The target is the ribosome-associated translation inhibitor RaiA from the Parcubacteria group, possibly a single domain of it.

Target sequence: MRLGNIKATNIELTPAIREYVEEKLAYLDELLPSDPSIMADVEVGKTTHHHQKGDVMRCEVNLQVPGALLRVEKTEKDLYKAIDKVKDHLARQIKDWRGRQIGKHRGPRPGKE

Starting binder sequence: DEEEEDEEFDRERERFFERVIAREMARGFTLATYRRLVREERQAGPRSFRLFRRLLRRRLRRQ

Computed backbone of the complex, before any changes:
């Protein structure tokens, strides 16, 4: 996968935060096929419109894969926890997407399983 | 449930922070480095900050 952009909002994007994001993306990359069109965009930071004061740390990933855009957003009291949760949920979305790719002759059918 | 999730999260962060600290020690660790790392990590949230400071103090006491 290619890393498109890491955007930081209302925080400093420190070397540690960037590195942690990159490690989680490297984990996800192991679940993906070798395809140069696969790209991830990341946003991390503090939100100013959060409904709870303690959960102000946000991470969002948009992962472009063939035929889909996989998007996860998490808000937590701790940015590293938000990043971990995004990785966990996105890994699940990747697994689901790959299951659809493997079953191509069954075809995706809207509203049918 | 959340407590178990937090413990697993702490272990992953601990391994990561240990690598960060080890790399900074290898580059020549000064008081300025200490103050920068504490400032940088405080912004990310109280639980990771508390873990980071504990690991950093532990490493410095062995020096």
């Amino acid at each position: 996968m290619r890393l498109g952009n890491i955007k930081a909002t209302n925080i400093e994007l420190t070397p540690a935060i960037r590195e942690y994001v990159e490690e989680k993306l490297a984990y996800l990359d192991e679940l993906l096929p070798s395809d140069p069109s696969i790209m991830a965009d990341v946003e991390v930071g503090k939100t100013t419109h959060h409904h709870q004061k303690g959960d102000v740390m946000r991470c969002e990933v948009n992962l472009q894969v063939p035929g889909a855009l996989l998007r996860v957003e998490k808000t937590e009291k701790d940015l590293y926890k938000a990043i971990d949760k995004v990785k966990d949920h996105l890994a699940r979305q990747i697994k689901d997407w790959r299951g659809r790719q493997i079953g191509k002759h069954r075809g995706p059918r809207p509203g049918k399983e | 449930d959340e407590e178990e999730e937090d413990e697993e999260f702490d272990r992953e962060r601990e391994r990561f922070f240990e690598r960060v600290i080890a790399r900074e020690m290898a580059r020549g660790f000064t008081l300025a480095t200490y103050r920068r790392l504490v400032r940088e990590e405080r912004q990310a949230g109280p639980r990771s900050f508390r873990l980071f400071r504990r690991l950093l103090r532990r490493r410095l006491r062995r020096q």

Every structure and every change in binding described here is a computed prediction, not a measurement.

## Variant 1: F49S

The first swap, F49S, scores as a large predicted gain. Position 49 lies in the binder's third helix, and neither side chain holds a steady contact with the target. Next door, binder S48 stops packing against target Y80. The contacts do not explain the improvement. This variant replaces the starting design as the reference, the best design so far.

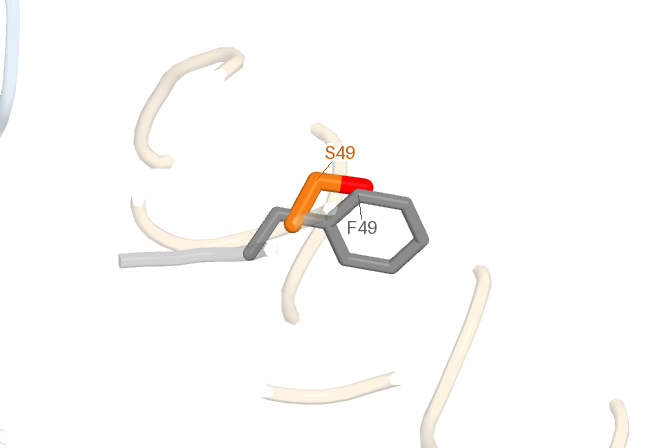
Close-up of F49S, with no target residue near enough to draw; throughout the close-ups, old side chains are gray, new ones orange and target residues blue. The close-ups each come from a single predicted structure, whose polar contacts are dashed; the text follows the consensus of the predictions, so the two can differ.

## Variant 2: F9H

As a result of F9H, predicted affinity decreases. In the binder's first helix, F9 rests against Y80, K81 and D84 of a target helix. Histidine keeps only D84 and adds a hydrogen bond to target D88, while binder R13 trades its salt bridge with target D78 for one with D84. The new polar bonds apparently cannot replace the phenyl ring's packing, and F9 stays.

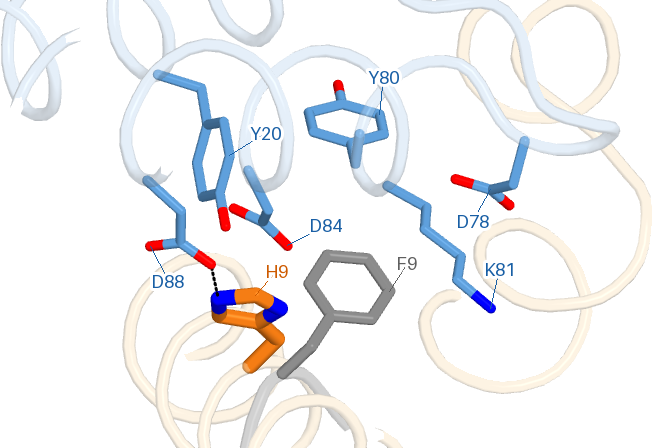
F9H beside target Y80, K81, D84 and D88.

## Variant 3: E41R

The verdict on E41R is greatly reduced binding in the prediction. From the binder's second helix, E41 packs against target Y80 and hydrogen-bonds to it. Arginine does neither and lies against target A16, while binder F16 loses touch with both A16 and Y80. The long, positive side chain may be disturbing its neighbor's seat. The reference is unchanged.

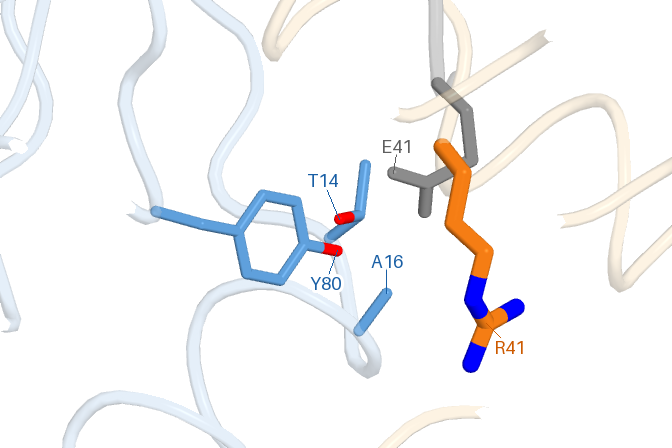
E41R with target T14, A16 and Y80.

## Variant 4: E40Y and Q43I

Together, E40Y and Q43I score as a large predicted loss. In the reference, binder E40 touches target T14 and sits near the like charge of target E12. Binder Q43 packs against I11 and E12 in that same target loop and hydrogen-bonds to the E12 backbone, which an isoleucine side chain cannot do. The variant has no reliably modelled position on the target, so its contacts are unknown and neither swap can be singled out. Both are dropped.

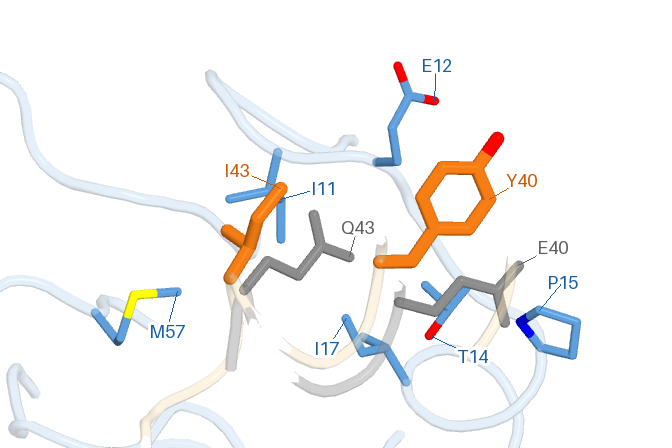
E40Y and Q43I near target I11, E12, T14 and P15.

## Variant 5: F9K

With F9K, computed affinity falls sharply. Lysine still touches target D84 but gives up Y80 and K81. It forms a salt bridge with target D88, at the price of approaching the positive K87 of the target. As with histidine, reaching D88 seems poor compensation for leaving Y80, and the reference keeps F9.

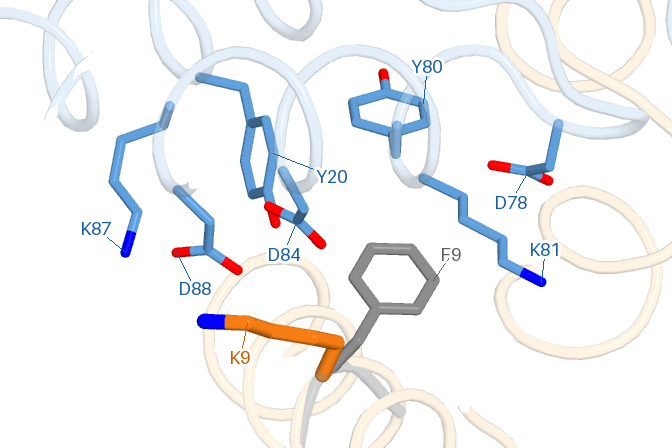
F9K among target Y80, K81, D84, K87 and D88.

## Variant 6: F16Y

For F16Y, the predicted verdict is much weaker binding. F16, in the binder's first helix, nestles among target A16, E19, Y20, E23 and Y80. Tyrosine adds just a hydroxyl, yet the binder can no longer be placed with confidence. A plausible inference is that this site has no room or no hydrogen-bond partner for that group. F16 is retained.

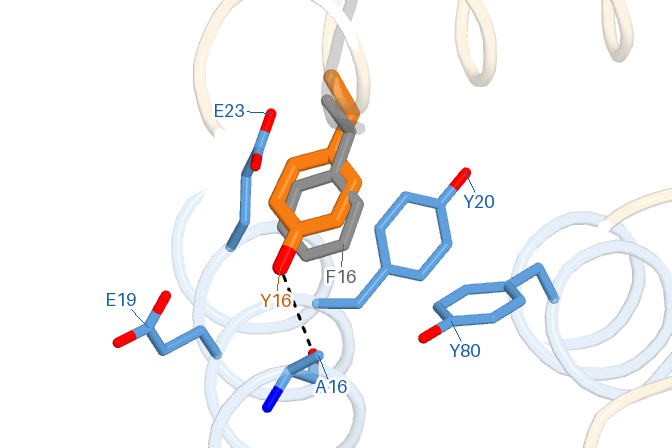
F16Y with target A16, E19, Y20, E23 and Y80.

## Variant 7: E41G

Scoring E41G gives a predicted loss. Glycine has no side chain, so the packing and the hydrogen bond to target Y80 both vanish, with nothing steady in their place. Glycine also tends to destabilize helices. Taken with E41R, this suggests that position 41 needs to reach Y80. The reference stands.

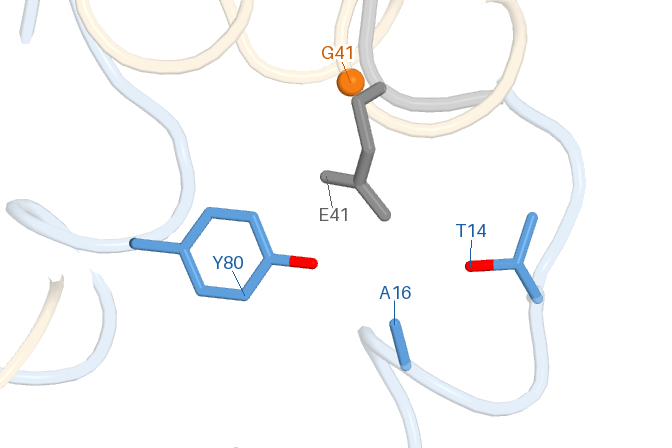
E41G near target T14, A16 and Y80.

## Variant 8: F16Y and V20N

As a result of F16Y and V20N, modelled affinity drops steeply. Binder V20, a turn along the helix from F16, only grazes target E19 in the reference, and asparagine makes this position polar. Again no trustworthy arrangement of the complex emerges. Since F16Y alone has the same effect, little can be learned about V20N. Neither swap is kept.

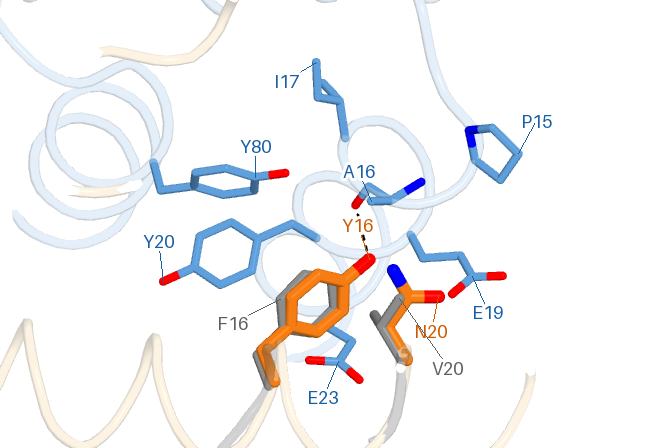
F16Y and V20N facing target A16, E19, Y20, E23 and Y80.

## Variant 9: F9Y

The verdict on F9Y is a large reduction in predicted binding. Tyrosine keeps target K81 and D84, adds K85 and D88, and hydrogen-bonds to D88. However, it leaves target Y80, and binder E5 loses its salt bridge with K85. The hydroxyl may draw the ring out of its preferred position, so an aromatic side chain alone does not seem sufficient. F9 remains.

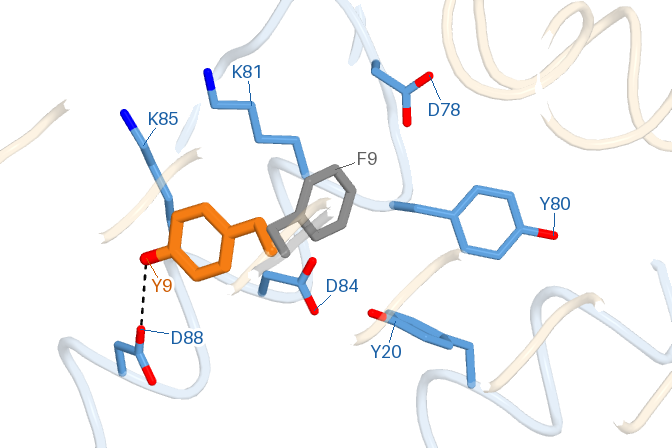
F9Y alongside target Y80, K81, D84, K85 and D88.

## Variant 10: E41F

E41F scores as a predicted gain. Phenylalanine gives up glutamate's hydrogen bond to target Y80 but still packs against that residue, and also reaches target A16. Elsewhere, binder E5 gains a salt bridge with target R92. Arginine reaches A16 without Y80, and glycine reaches neither, so the likely benefit is a nonpolar ring covering both at once. This variant, carrying F49S and E41F, becomes the reference.

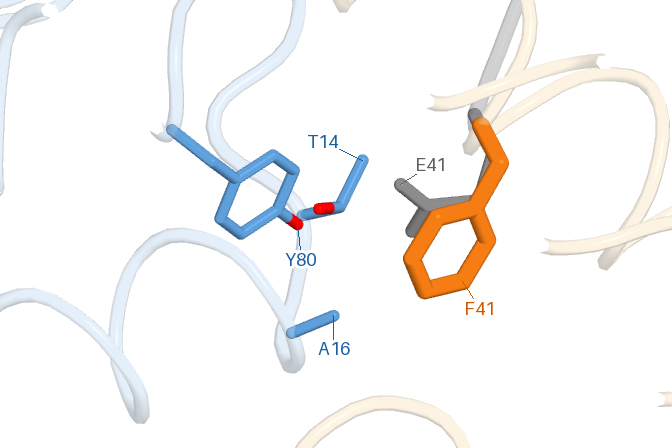
E41F with target T14, A16 and Y80.

## Variant 11: F9H with F41 in place

When F9H is made in the new reference, predicted affinity decreases greatly. Histidine exchanges target Y80 and K81 for K85 and a hydrogen bond to D88, keeping D84. Binder R13 again switches from target D78 to D84, and binder D6 loses its salt bridge with target K85. Having F41 does not appear to make F9 dispensable, and the swap is discarded.

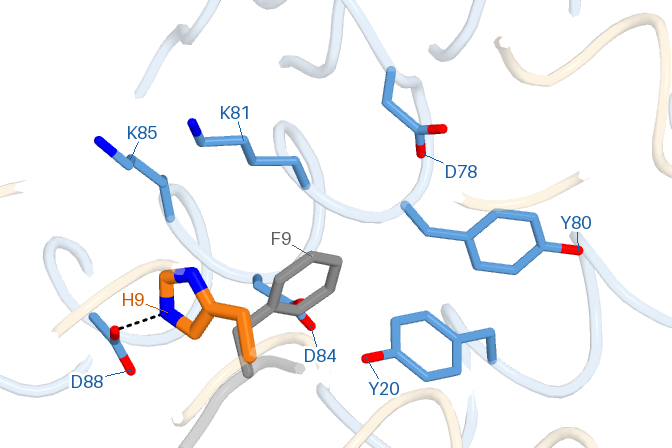
F9H beside target Y80, K81, D84, K85 and D88.

## Variant 12: R13V and R23K

The predicted verdict on R13V with R23K is far weaker binding. Both lie in the binder's first helix. Valine packs against target Y80 but cannot form arginine's salt bridge to target D78, whereas lysine at 23 preserves the bridge to target E19. The lost charge pair makes R13V the likelier cause, although no variant separates the two. Both arginines stay.

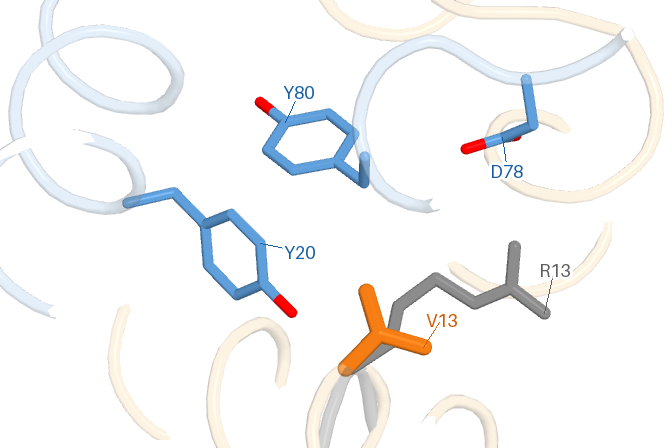
R13V near target Y20, D78 and Y80.

## Variant 13: F9Q

Scored next, F9Q is a large predicted loss. Glutamine touches target D84 and hydrogen-bonds to D88, abandoning Y80 and K81, and binder R13 once more leaves target D78 for D84. Every replacement for F9 has bonded to D88 and lost Y80, which suggests that the nonpolar ring's position against Y80 is what matters. The reference holds.

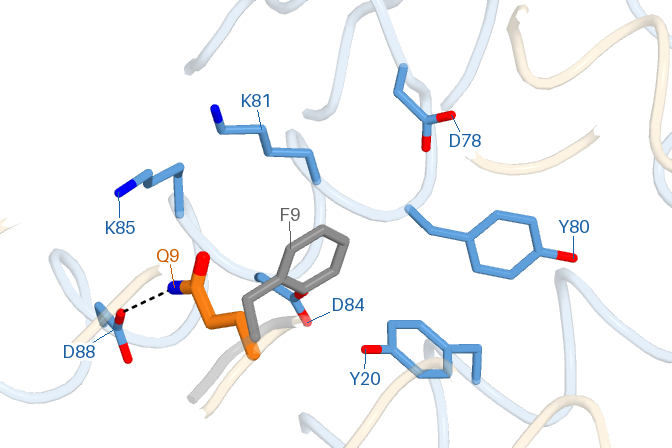
F9Q among target Y80, K81, D84 and D88.

## Variant 14: A44E

As a result of A44E, expected affinity decreases sharply. A44, in the binder's second helix, packs against target Y80 and shares a backbone-to-backbone hydrogen bond with target L79. Glutamate keeps both, adds packing against target I17 and L79, and hydrogen-bonds to Y80. The richer contacts do not account for the loss. The probable cost is stripping water from a charged group to lodge it among hydrophobic side chains. The swap is not carried forward.

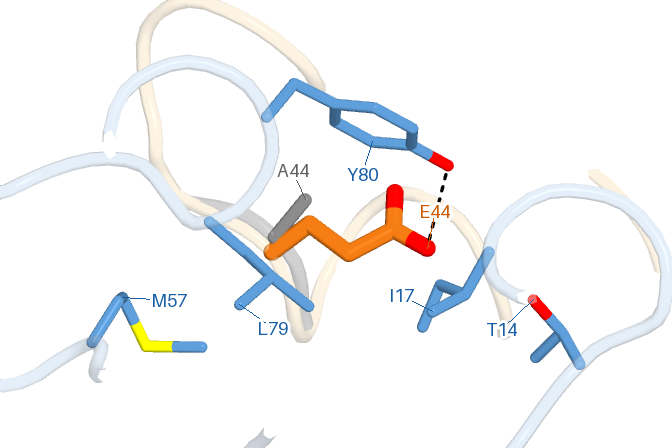
A44E with target I17, L79 and Y80.

## Variant 15: Q43E

The verdict on Q43E is much reduced binding, as modelled. Glutamine packs against target E12 and hydrogen-bonds to its backbone, while glutamate loses both contacts and merely brushes M57 on a target strand. Glutamate lacks the amide's hydrogen-bond donor, and its charge is probably repelled by target E12. Farther away, binder E5 and D6 lose their salt bridges to target R92 and K85. Q43 is kept.

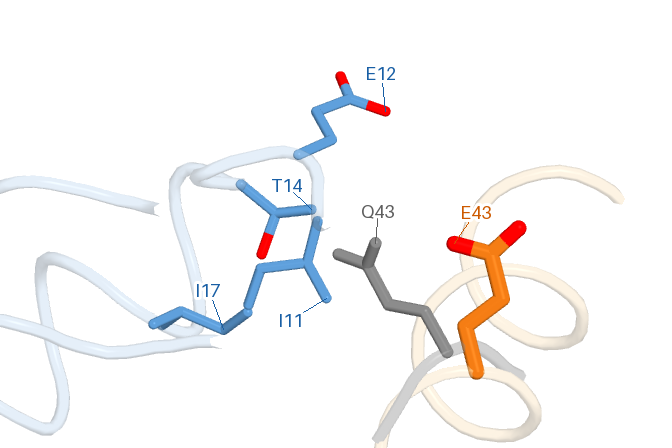
Q43E near target I11, E12, T14 and I17.

## Variant 16: A44V and R47P

The pair A44V and R47P scores as a predicted gain. Valine preserves the backbone hydrogen bond to target L79 and extends alanine's packing from Y80 to I17 and L79. These are the residues glutamate reaches, but valine brings no charge. Near the start of the binder's third helix, where proline is often tolerated, P47 rests on target D78, which arginine hardly touched. Binder Q43 also regains contact with target I11. Either swap or both could be responsible, and both are carried forward.

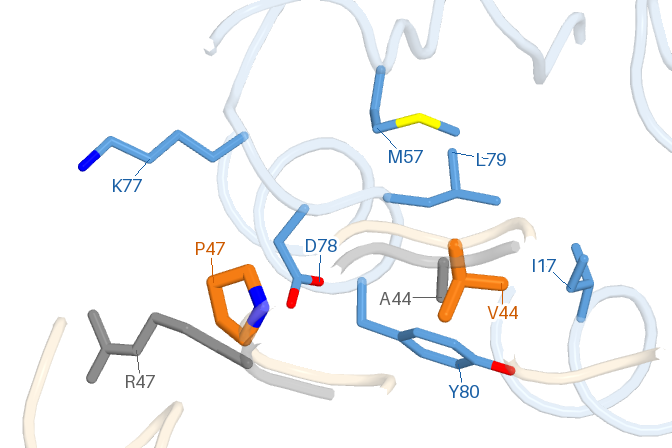
A44V and R47P with target I17, D78, L79 and Y80.

## The resulting design

The best design overall combines F49S, E41F, A44V and R47P. It is predicted to bind far better than the starting design, with a confidently modelled interface.

Final binder sequence: DEEEEDEEFDRERERFFERVIAREMARGFTLATYRRLVREFRQVGPPSSRLFRRLLRRRLRRQ

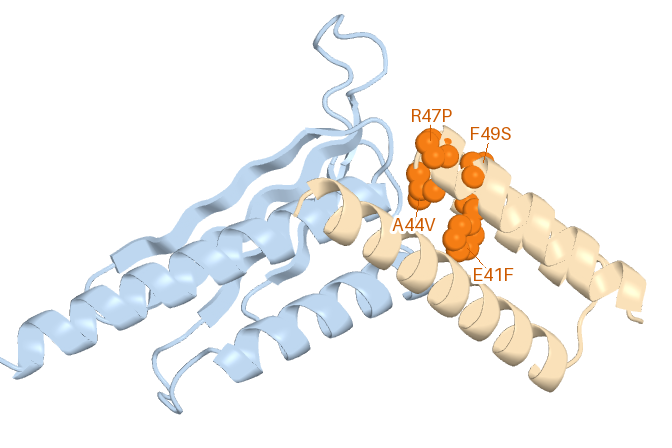
The whole final complex, with the target pale blue, the binder pale orange and side chains that differ from the start as orange spheres.

## What this target wants from a binder

The predictions favor nonpolar packing around target Y80, supplied by binder F9, F16, F17, F41 and V44. Positions 9 and 16 prefer phenylalanine even over tyrosine, and position 41 does best with a ring spanning target A16 and Y80. Position 44 appears to suit a small hydrophobic side chain facing target I17 and L79, though valine is tested only alongside P47. Serine is favored over phenylalanine at 49, for reasons the contacts do not reveal.

Around this core, the predictions favor keeping the neutral amide of binder Q43 at the backbone of target E12, and probably binder R13 paired with target D78. Binder E5, D6, E12, R19, R23 and R39 supply further salt bridges, and binder S48 hydrogen-bonds to D78, but none of these is tested alone.

The predictions disfavor polar or charged replacements at 9, a hydroxyl on the ring at 16, arginine or glycine at 41, and negative charge at 43 or 44. An extra hydrogen bond or salt bridge is not expected to help when it costs packing against Y80 or places a charge among hydrophobic neighbors.